A helical minibinder for a bacterial putative zinc protease domain

The starting design is a 77-residue minibinder that lays two helices against its target, a bacterial protein annotated as containing a putative ATP-dependent zinc protease domain. Nothing here has been measured: all structures and outcomes are computed predictions.

Target sequence: MKQPQQTTLSSATVVGWREWLSLPALGIERIKAKVDTGARTSAIHAFEVEPFQKQNAQWVRFALHPNQDDTETVIWCEAEVIDERNVTDSGGHTEKRFVILTEVKMGPLTWPIEVTLTNRDNMLFRMLLGRTAMTAGHIIVNPSMSFLTDESQGPHNDTQPTNEILDGESE

Starting binder sequence: LEELKRELRRVYAKYMFAKAMYLLLFDIAENTGDNGIHALAYEYSQMYRKLYLMYFAQTQALKAQIAAAEEELRRRQ

Computed backbone of the complex, before any changes:
Amino acid sequence: MKQPQQTTLSSATVVGWREWLSLPALGIERIKAKVDTGARTSAIHAFEVEPFQKQNAQWVRFALHPNQDDTETVIWCEAEVIDERNVTDSGGHTEKRFVILTEVKMGPLTWPIEVTLTNRDNMLFRMLLGRTAMTAGHIIVNPSMSFLTDESQGPHNDTQPTNEILDGESE
Amino acid sequence: LEELKRELRRVYAKYMFAKAMYLLLFDIAENTGDNGIHALAYEYSQMYRKLYLMYFAQTQALKAQIAAAEEELRRRQ
């Protein structure tokens, strides 16, 4: 009897549509991310993005607010640039976006991901986890759950009403 | 020292090639309507991703070795 070819789902990790992440190489202990199947590449909202040269390579320094409702806490980061893209939005504005490589930690999983630095303030999350990261991490999204990998608070079922003042953003 | 720099140039070329192949194959996988090509392109994209990450790490190690060698030469002058 010919066995059907098994998909790779047997090694996949199921996560919620939003998760808490760590980015240890950037000094970010905890950042809320949308697990965004609509985005190809992961992105971080960054301010004051400045390129510079270090060890004969292009680097970027940048600032971010790791907490969604906190504009006073600022983390400064540096990373080597692995790619640079010009991105034109729907209004015809072209901006330069740097791509960096960094380790992400989500629960017991740790793996390297590509992350685009964006200075647009229209994102509802400080970070989006995109399809390149999901593919590399073998991630499957359960849209009815939140924070499945957060060992400090346990799973959060988004099919039940929740009144989280600090997490009161619309979807 | 020159041997380390020559090796860095060689590894950097491999890094750039592997990264370009990863990006191309991922893009092909996402834009094809053929399930067979989709599966194959994703598989090879992940293979080249592992390669480019390996070569990137090698470039970082060589850069550190070169910096140490340059510091040692400067200290002896």

On the binder's first helix, Lys19 hydrogen-bonds to the backbone of target Ile82, and Phe26 rests against target Thr132 and Thr135. Binder Asp27 and Glu30 form salt bridges with Arg40 in a target loop, and Glu30 also pairs with target Arg131.

On the second helix, binder Gln46 lies against target Thr135. Binder Arg49 hydrogen-bonds to the backbone of the target's Pro112, pairs with its Glu114 and touches its Ala136, while binder Tyr52 hydrogen-bonds to the same glutamate. Further along, binder Leu53 covers target Leu101 and Pro112, binder Phe56 lies across the target's strand residues Glu80, Ile82 and Leu101, and binder Lys63 forms a salt bridge with Glu80. Each round mutates the best binder so far, called the parent, and compares the variant with it.

1. Judge the Y22R variant: does predicted binding to the target drop? Yes, it drops sharply. In the parent, Tyr22 on the first helix only grazes target Glu114 and Thr132. An arginine might seem a natural partner for that glutamate, yet the variant cannot be placed reliably on the target. Such light contacts do not explain so large a loss, though the ring may help shape the binder's own surface. Tyr22 stays.

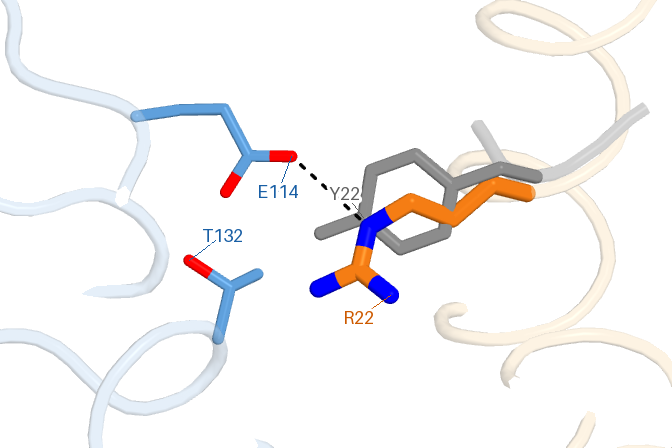
Y22R is shown with the old side chain in gray, the new one in orange, and target Glu114 and Thr132 in blue. The close-ups each come from a single predicted structure, whose polar contacts are dashed; the text follows the consensus of the predictions, so the two can differ.

2. How do N31D and R49H together alter the way the binder recognises the target? Recognition is predicted to worsen greatly. Binder Asn31, on the first helix, brushes target Arg40 in the parent, while Arg49 engages target Pro112, Glu114 and Ala136. With both mutated, no dependable bound arrangement emerges. Histidine is shorter than arginine and mostly uncharged, and the aspartate adds charge beside the binder's acidic Asp27 and Glu30. Either could be at fault, and neither is kept.

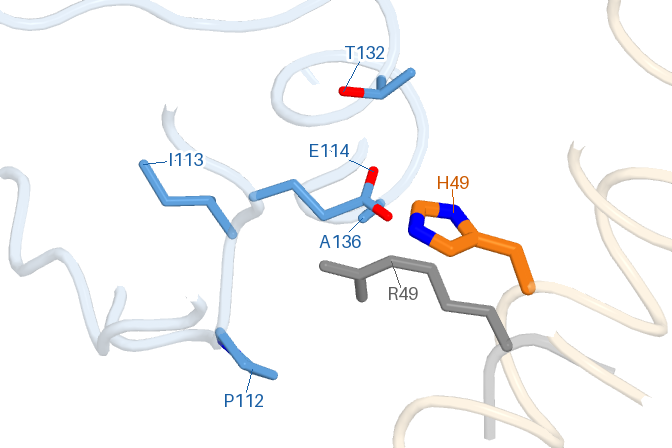
R49H is shown with target Pro112, Ile113, Glu114, Thr132 and Ala136.

3. What outcome would you predict for Y22H with N31S on complex formation? Complex formation is predicted to be disfavoured. Binder His22 still skims target Glu114 but no longer reaches Thr132, and binder Ser31 gives up the asparagine's faint contact with target Arg40. Both replacements are smaller, so the first helix may fit less snugly, but their effects cannot be separated. The parent is unchanged.

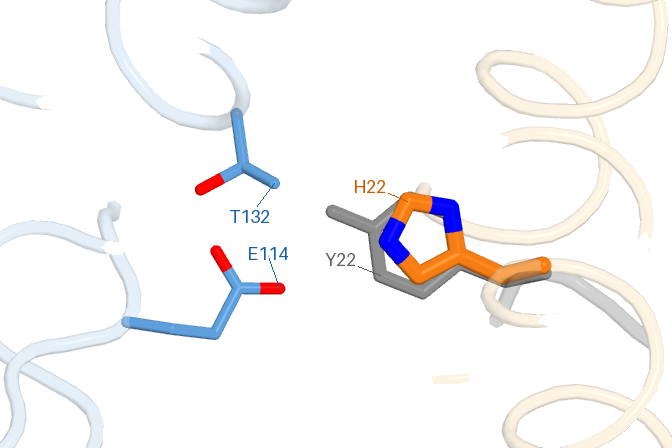
Y22H is shown beside target Glu114 and Thr132.

4. Does Y52W reduce the binder's predicted affinity for the target? Yes, the predicted affinity falls steeply. The parent's Tyr52, on the second helix, hydrogen-bonds to Glu114 on a target strand, whereas the tryptophan variant finds no convincing position on the target. Tryptophan lacks the hydroxyl and has a wider ring system, so it probably both breaks that bond and crowds the site. Tyr52 is retained.

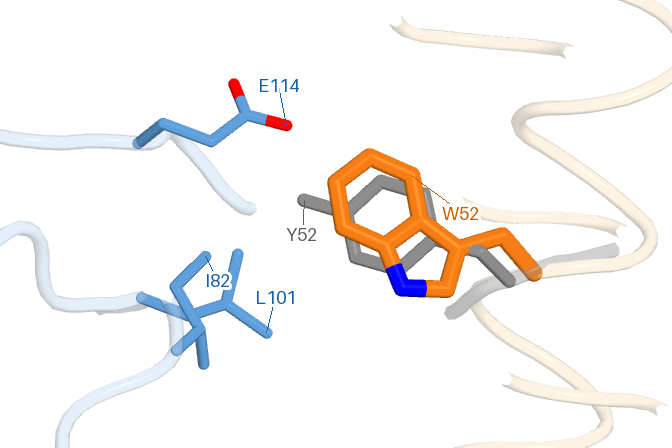
Y52W is shown with the variant laid onto the parent's pose, near target Ile82, Leu101 and Glu114.

5. With respect to the target, is the R49F variant predicted to improve on the parent? No, the two are roughly equal. Binder Phe49 keeps the contact with target Ala136 but loses arginine's salt bridge to Glu114 and its hydrogen bond to the Pro112 backbone. Elsewhere, binder Leu23 settles against target Arg85. The polar bonds of Arg49 thus appear replaceable, perhaps because nonpolar packing makes up for them. Without a gain, the parent stands.

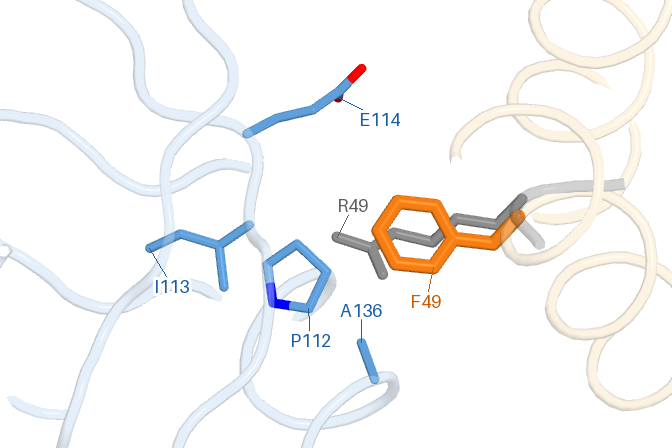
R49F is shown among target Pro112, Ile113, Glu114 and Ala136.

6. If the binder carried R49L, would its binding be expected to get stronger? No, it is predicted to weaken instead. Like phenylalanine, binder Leu49 touches target Ala136 and forfeits arginine's polar bonds. This time no new contact appears, and binder Phe56 also slips away from target Glu80. Leucine may be too small to fill a space that a long arginine or a broad phenyl ring can occupy. The mutation is discarded.

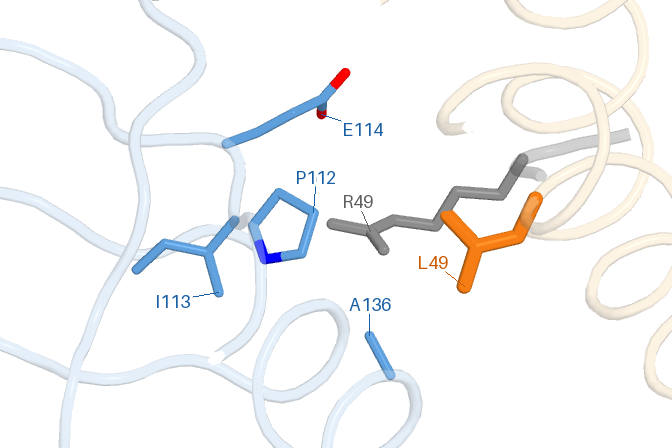
R49L is shown among target Pro112, Ile113, Glu114 and Ala136.

7. Judge the K63R variant: does predicted binding to the target drop? No, it climbs. Toward the far end of the second helix, binder Arg63 preserves lysine's salt bridge with target Glu80 and also lies against target Gln55 and Ala57. Binder Ala67 now meets Gln55 too. Arginine carries the same charge on a longer side chain with a flat tip, which plausibly extends the interface onto this loop and the adjoining strand. K63R joins the parent.

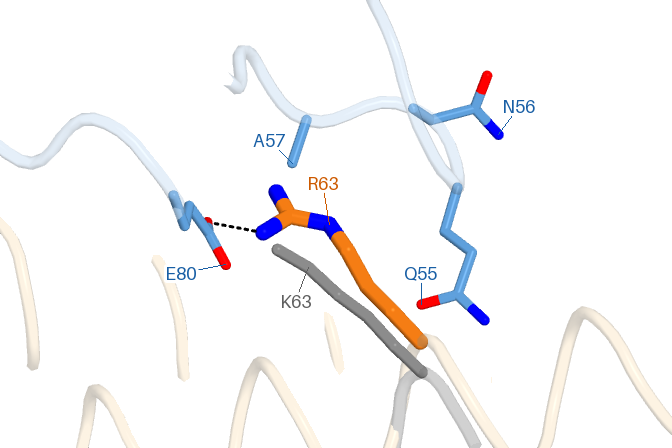
K63R is shown with target Gln55, Asn56, Ala57 and Glu80.

8. How does L53V alter the way the binder recognises the target? Recognition is predicted to improve. Binder Val53, in the middle of the second helix, covers target Leu101 and Pro112 just as leucine does, and its neighbour Tyr52 now reaches Leu101 as well. Valine is usually less favourable in a helix, so the benefit probably comes from fit: a shorter hydrophobic side chain may let the helix sit closer to this nonpolar patch. L53V is carried forward alongside K63R.

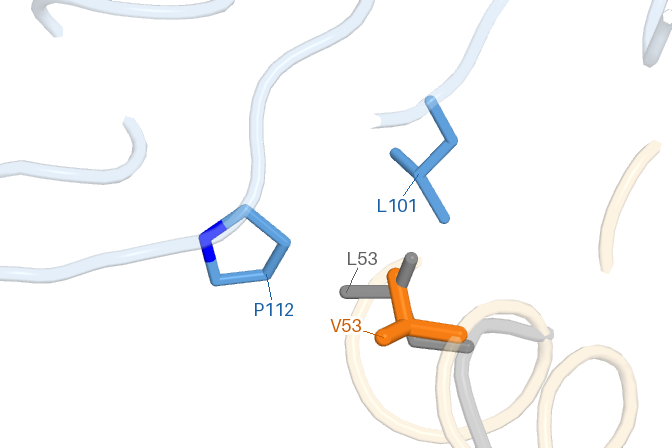
L53V is shown against target Leu101 and Pro112.

9. What outcome would you predict for F56I with A64Q on complex formation? Complex formation is predicted to be disfavoured. Binder Phe56 spans target Glu80, Ile82 and Leu101, but isoleucine reaches only Ile82, and binder Tyr52 also loses its contact with Leu101. Binder position 64 merely brushes target Gln55, whether as alanine or as glutamine. The contacts make the missing ring the likelier cause, although this pair alone cannot establish that. Both mutations are dropped.

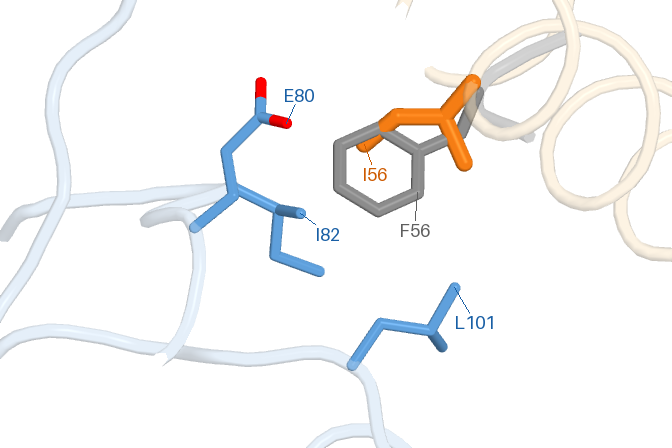
F56I is shown with target Glu80, Ile82 and Leu101.

10. Do K19V and D27W together reduce the binder's predicted affinity? Yes, the predicted affinity decreases by a wide margin. In the parent's first helix, Lys19 bonds to the backbone of target Ile82 and Asp27 pairs with target Arg40. The variant yields no trustworthy complex. A valine side chain cannot donate a hydrogen bond, and tryptophan replaces a small acid with uncharged bulk, so either mutation or both could unseat the helix. The parent keeps its residues.

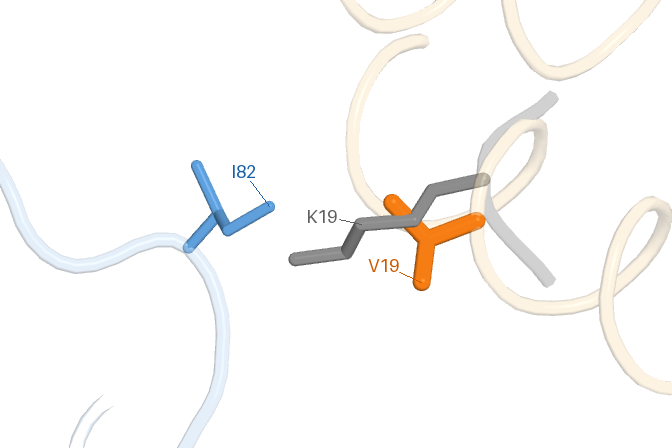
K19V is shown with the variant laid onto the parent's pose, next to target Ile82.

11. Now that the parent carries Arg63 and Val53, is R49F predicted to be an improvement? No, it is again roughly equal. Binder Phe49 trades arginine's polar bonds for packing against target Leu101 and Pro112, while still touching Ala136. Binder Tyr52 shifts its packing from target Leu101 to Glu114, and binder Tyr22 loses its packing against that glutamate. The wider hydrophobic coverage seems only to balance what is given up, and the parent remains as it is.

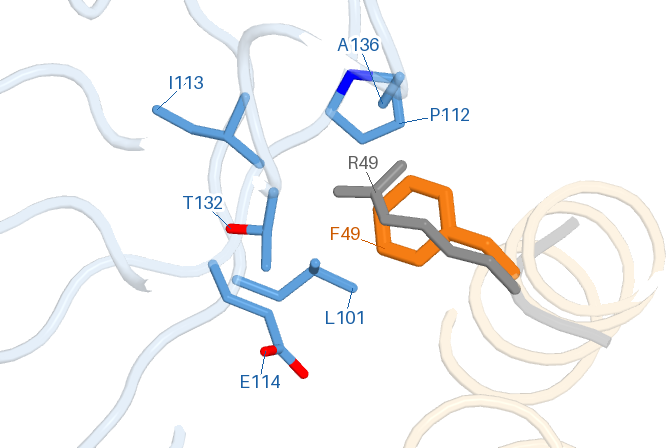
R49F is shown with target Leu101, Pro112, Ile113, Glu114, Thr132 and Ala136.

12. If the binder carried R63K, would its binding be expected to get stronger? No, it is predicted to weaken. In the current parent, Arg63 hydrogen-bonds to the backbone of target Asn56 and rests on Ala57. Lysine instead forms a salt bridge with target Glu80, and binder Ala67 parts from target Gln55. This reversal agrees with round 7 and suggests that arginine's advantage lies in engaging the loop region, since both residues supply a positive charge. Arg63 stays.

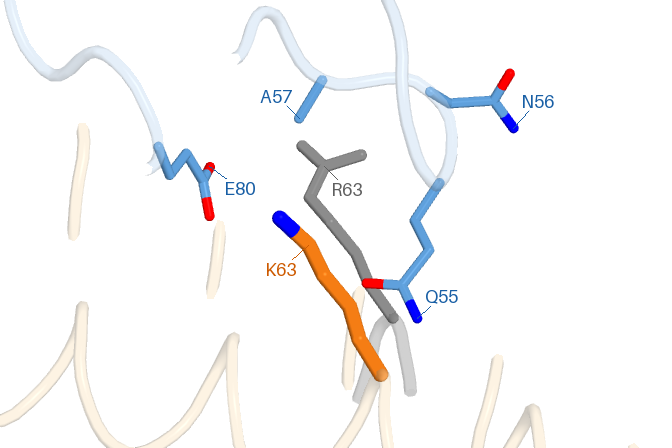
R63K is shown with target Gln55, Asn56, Ala57 and Glu80.

13. Judge the F56Q variant: does predicted binding to the target drop? Yes, it drops. Binder Gln56 gains a hydrogen bond to target Glu80 but surrenders the ring's packing across Glu80, Ile82 and Leu101. A polar bond that must compete with water is probably poor compensation for covering hydrophobic side chains. Together with round 9, this suggests that the site prefers a broad nonpolar face. Phe56 is kept.

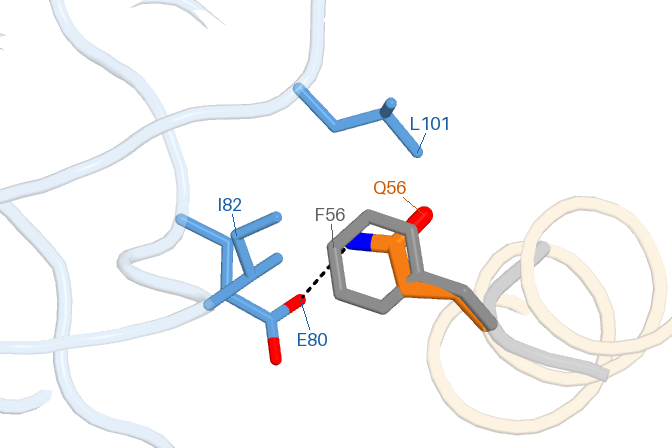
F56Q is shown beside target Glu80, Ile82 and Leu101.

14. How do E30D and R63K together alter the way the binder recognises the target? Recognition is predicted to worsen. Binder Asp30 maintains the salt bridges to target Arg40 and Arg131 and adds packing against Arg40, but nearby binder Phe26 loses target Thr135. Binder Lys63 touches target Ala57 and pairs with Glu80, without arginine's bond to the Asn56 backbone. R63K is unfavourable by itself in round 12, so the result says little about the shorter acid. Neither mutation is adopted.

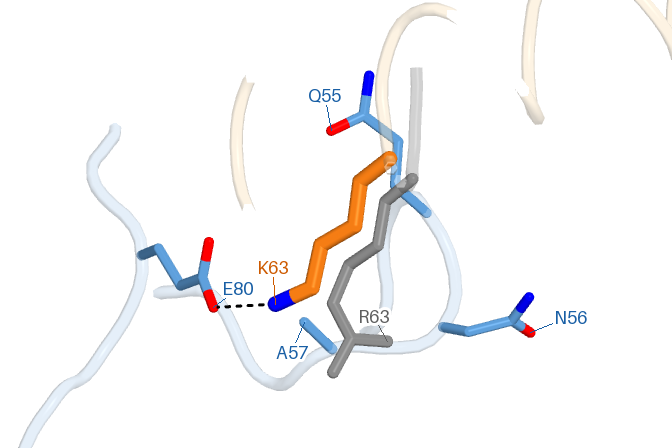
R63K is shown near target Gln55, Asn56, Ala57 and Glu80.

15. What outcome would you predict for F26Q on complex formation? Complex formation is predicted to be disfavoured. The parent's Phe26 nestles among target Arg40, Thr132 and Thr135, whereas glutamine makes only glancing contact with Thr132. Binder Glu30 gains packing against Arg40, apparently too little to compensate. Although these target residues are polar, threonine methyl groups and the arginine side chain offer surfaces that likely suit an aromatic ring. Phe26 remains.

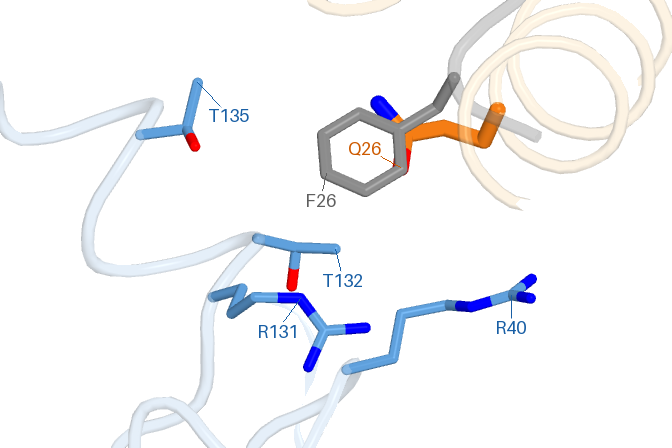
F26Q is shown with target Arg40, Arg131, Thr132 and Thr135.

16. Do A18N and R49F together reduce the binder's predicted affinity? No, the predicted affinity increases. Binder Phe49 again exchanges arginine's polar bonds for a seat on target Leu101, Pro112 and Ala136, and binder Tyr22 loses its packing against target Glu114. Position 18, on the binder's first helix, makes no lasting contact with the target as either alanine or asparagine. Because R49F alone is neutral on this same parent in round 11, Asn18 appears to tip the balance, at least alongside Phe49. The contacts do not explain how. Both mutations are kept.

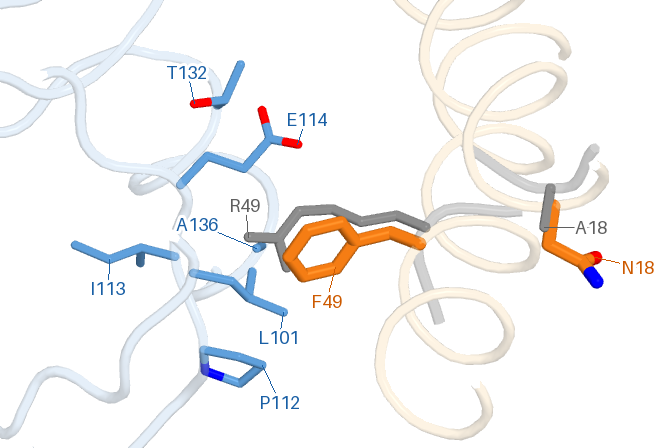
R49F and A18N are shown with target Leu101, Pro112, Ile113, Glu114, Thr132 and Ala136.

The best design of the series carries A18N, R49F, L53V and K63R. It ranks far above the start, and its interface is predicted with confidence. In this complex, binder Gln60 hydrogen-bonds to target Glu80, while binder Arg63 pairs with that glutamate and lies against target Gln55 and Ala57.

Final binder sequence: LEELKRELRRVYAKYMFNKAMYLLLFDIAENTGDNGIHALAYEYSQMYFKLYVMYFAQTQALRAQIAAAEEELRRRQ

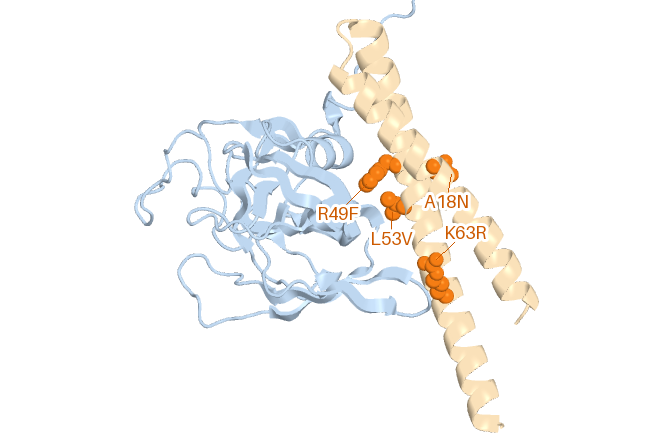
The whole final complex is shown with the target in pale blue, the binder in pale orange, and the side chains that differ from the start as orange spheres.

Against this target, the predictions favour aromatic and compact hydrophobic side chains flanked by charged ones. Phenylalanine suits binder position 26, against the target's helical Thr132 and Thr135, and position 56, across target Glu80, Ile82 and Leu101. Binder position 52 favours a tyrosine that bonds to target Glu114, and position 53 does better with valine than leucine over target Leu101 and Pro112. Binder position 49 accepts arginine or phenylalanine, with the best result coming from phenylalanine combined with Asn18.

Among the charged residues, arginine is favoured over lysine at binder position 63, where it can engage target Gln55 to Ala57. The best design also keeps acids at positions 27 and 30, facing the target's Arg40 and Arg131, and Lys19 at the backbone of target Ile82, although none of these binder positions is tested alone.

The predictions argue against glutamine at binder positions 26 and 56, leucine at 49, tryptophan at 52, and replacing Lys19 and Asp27 together with nonpolar residues. They also favour leaving binder Tyr22 in place: it touches the target only lightly, yet swapping it for arginine is predicted to be very costly.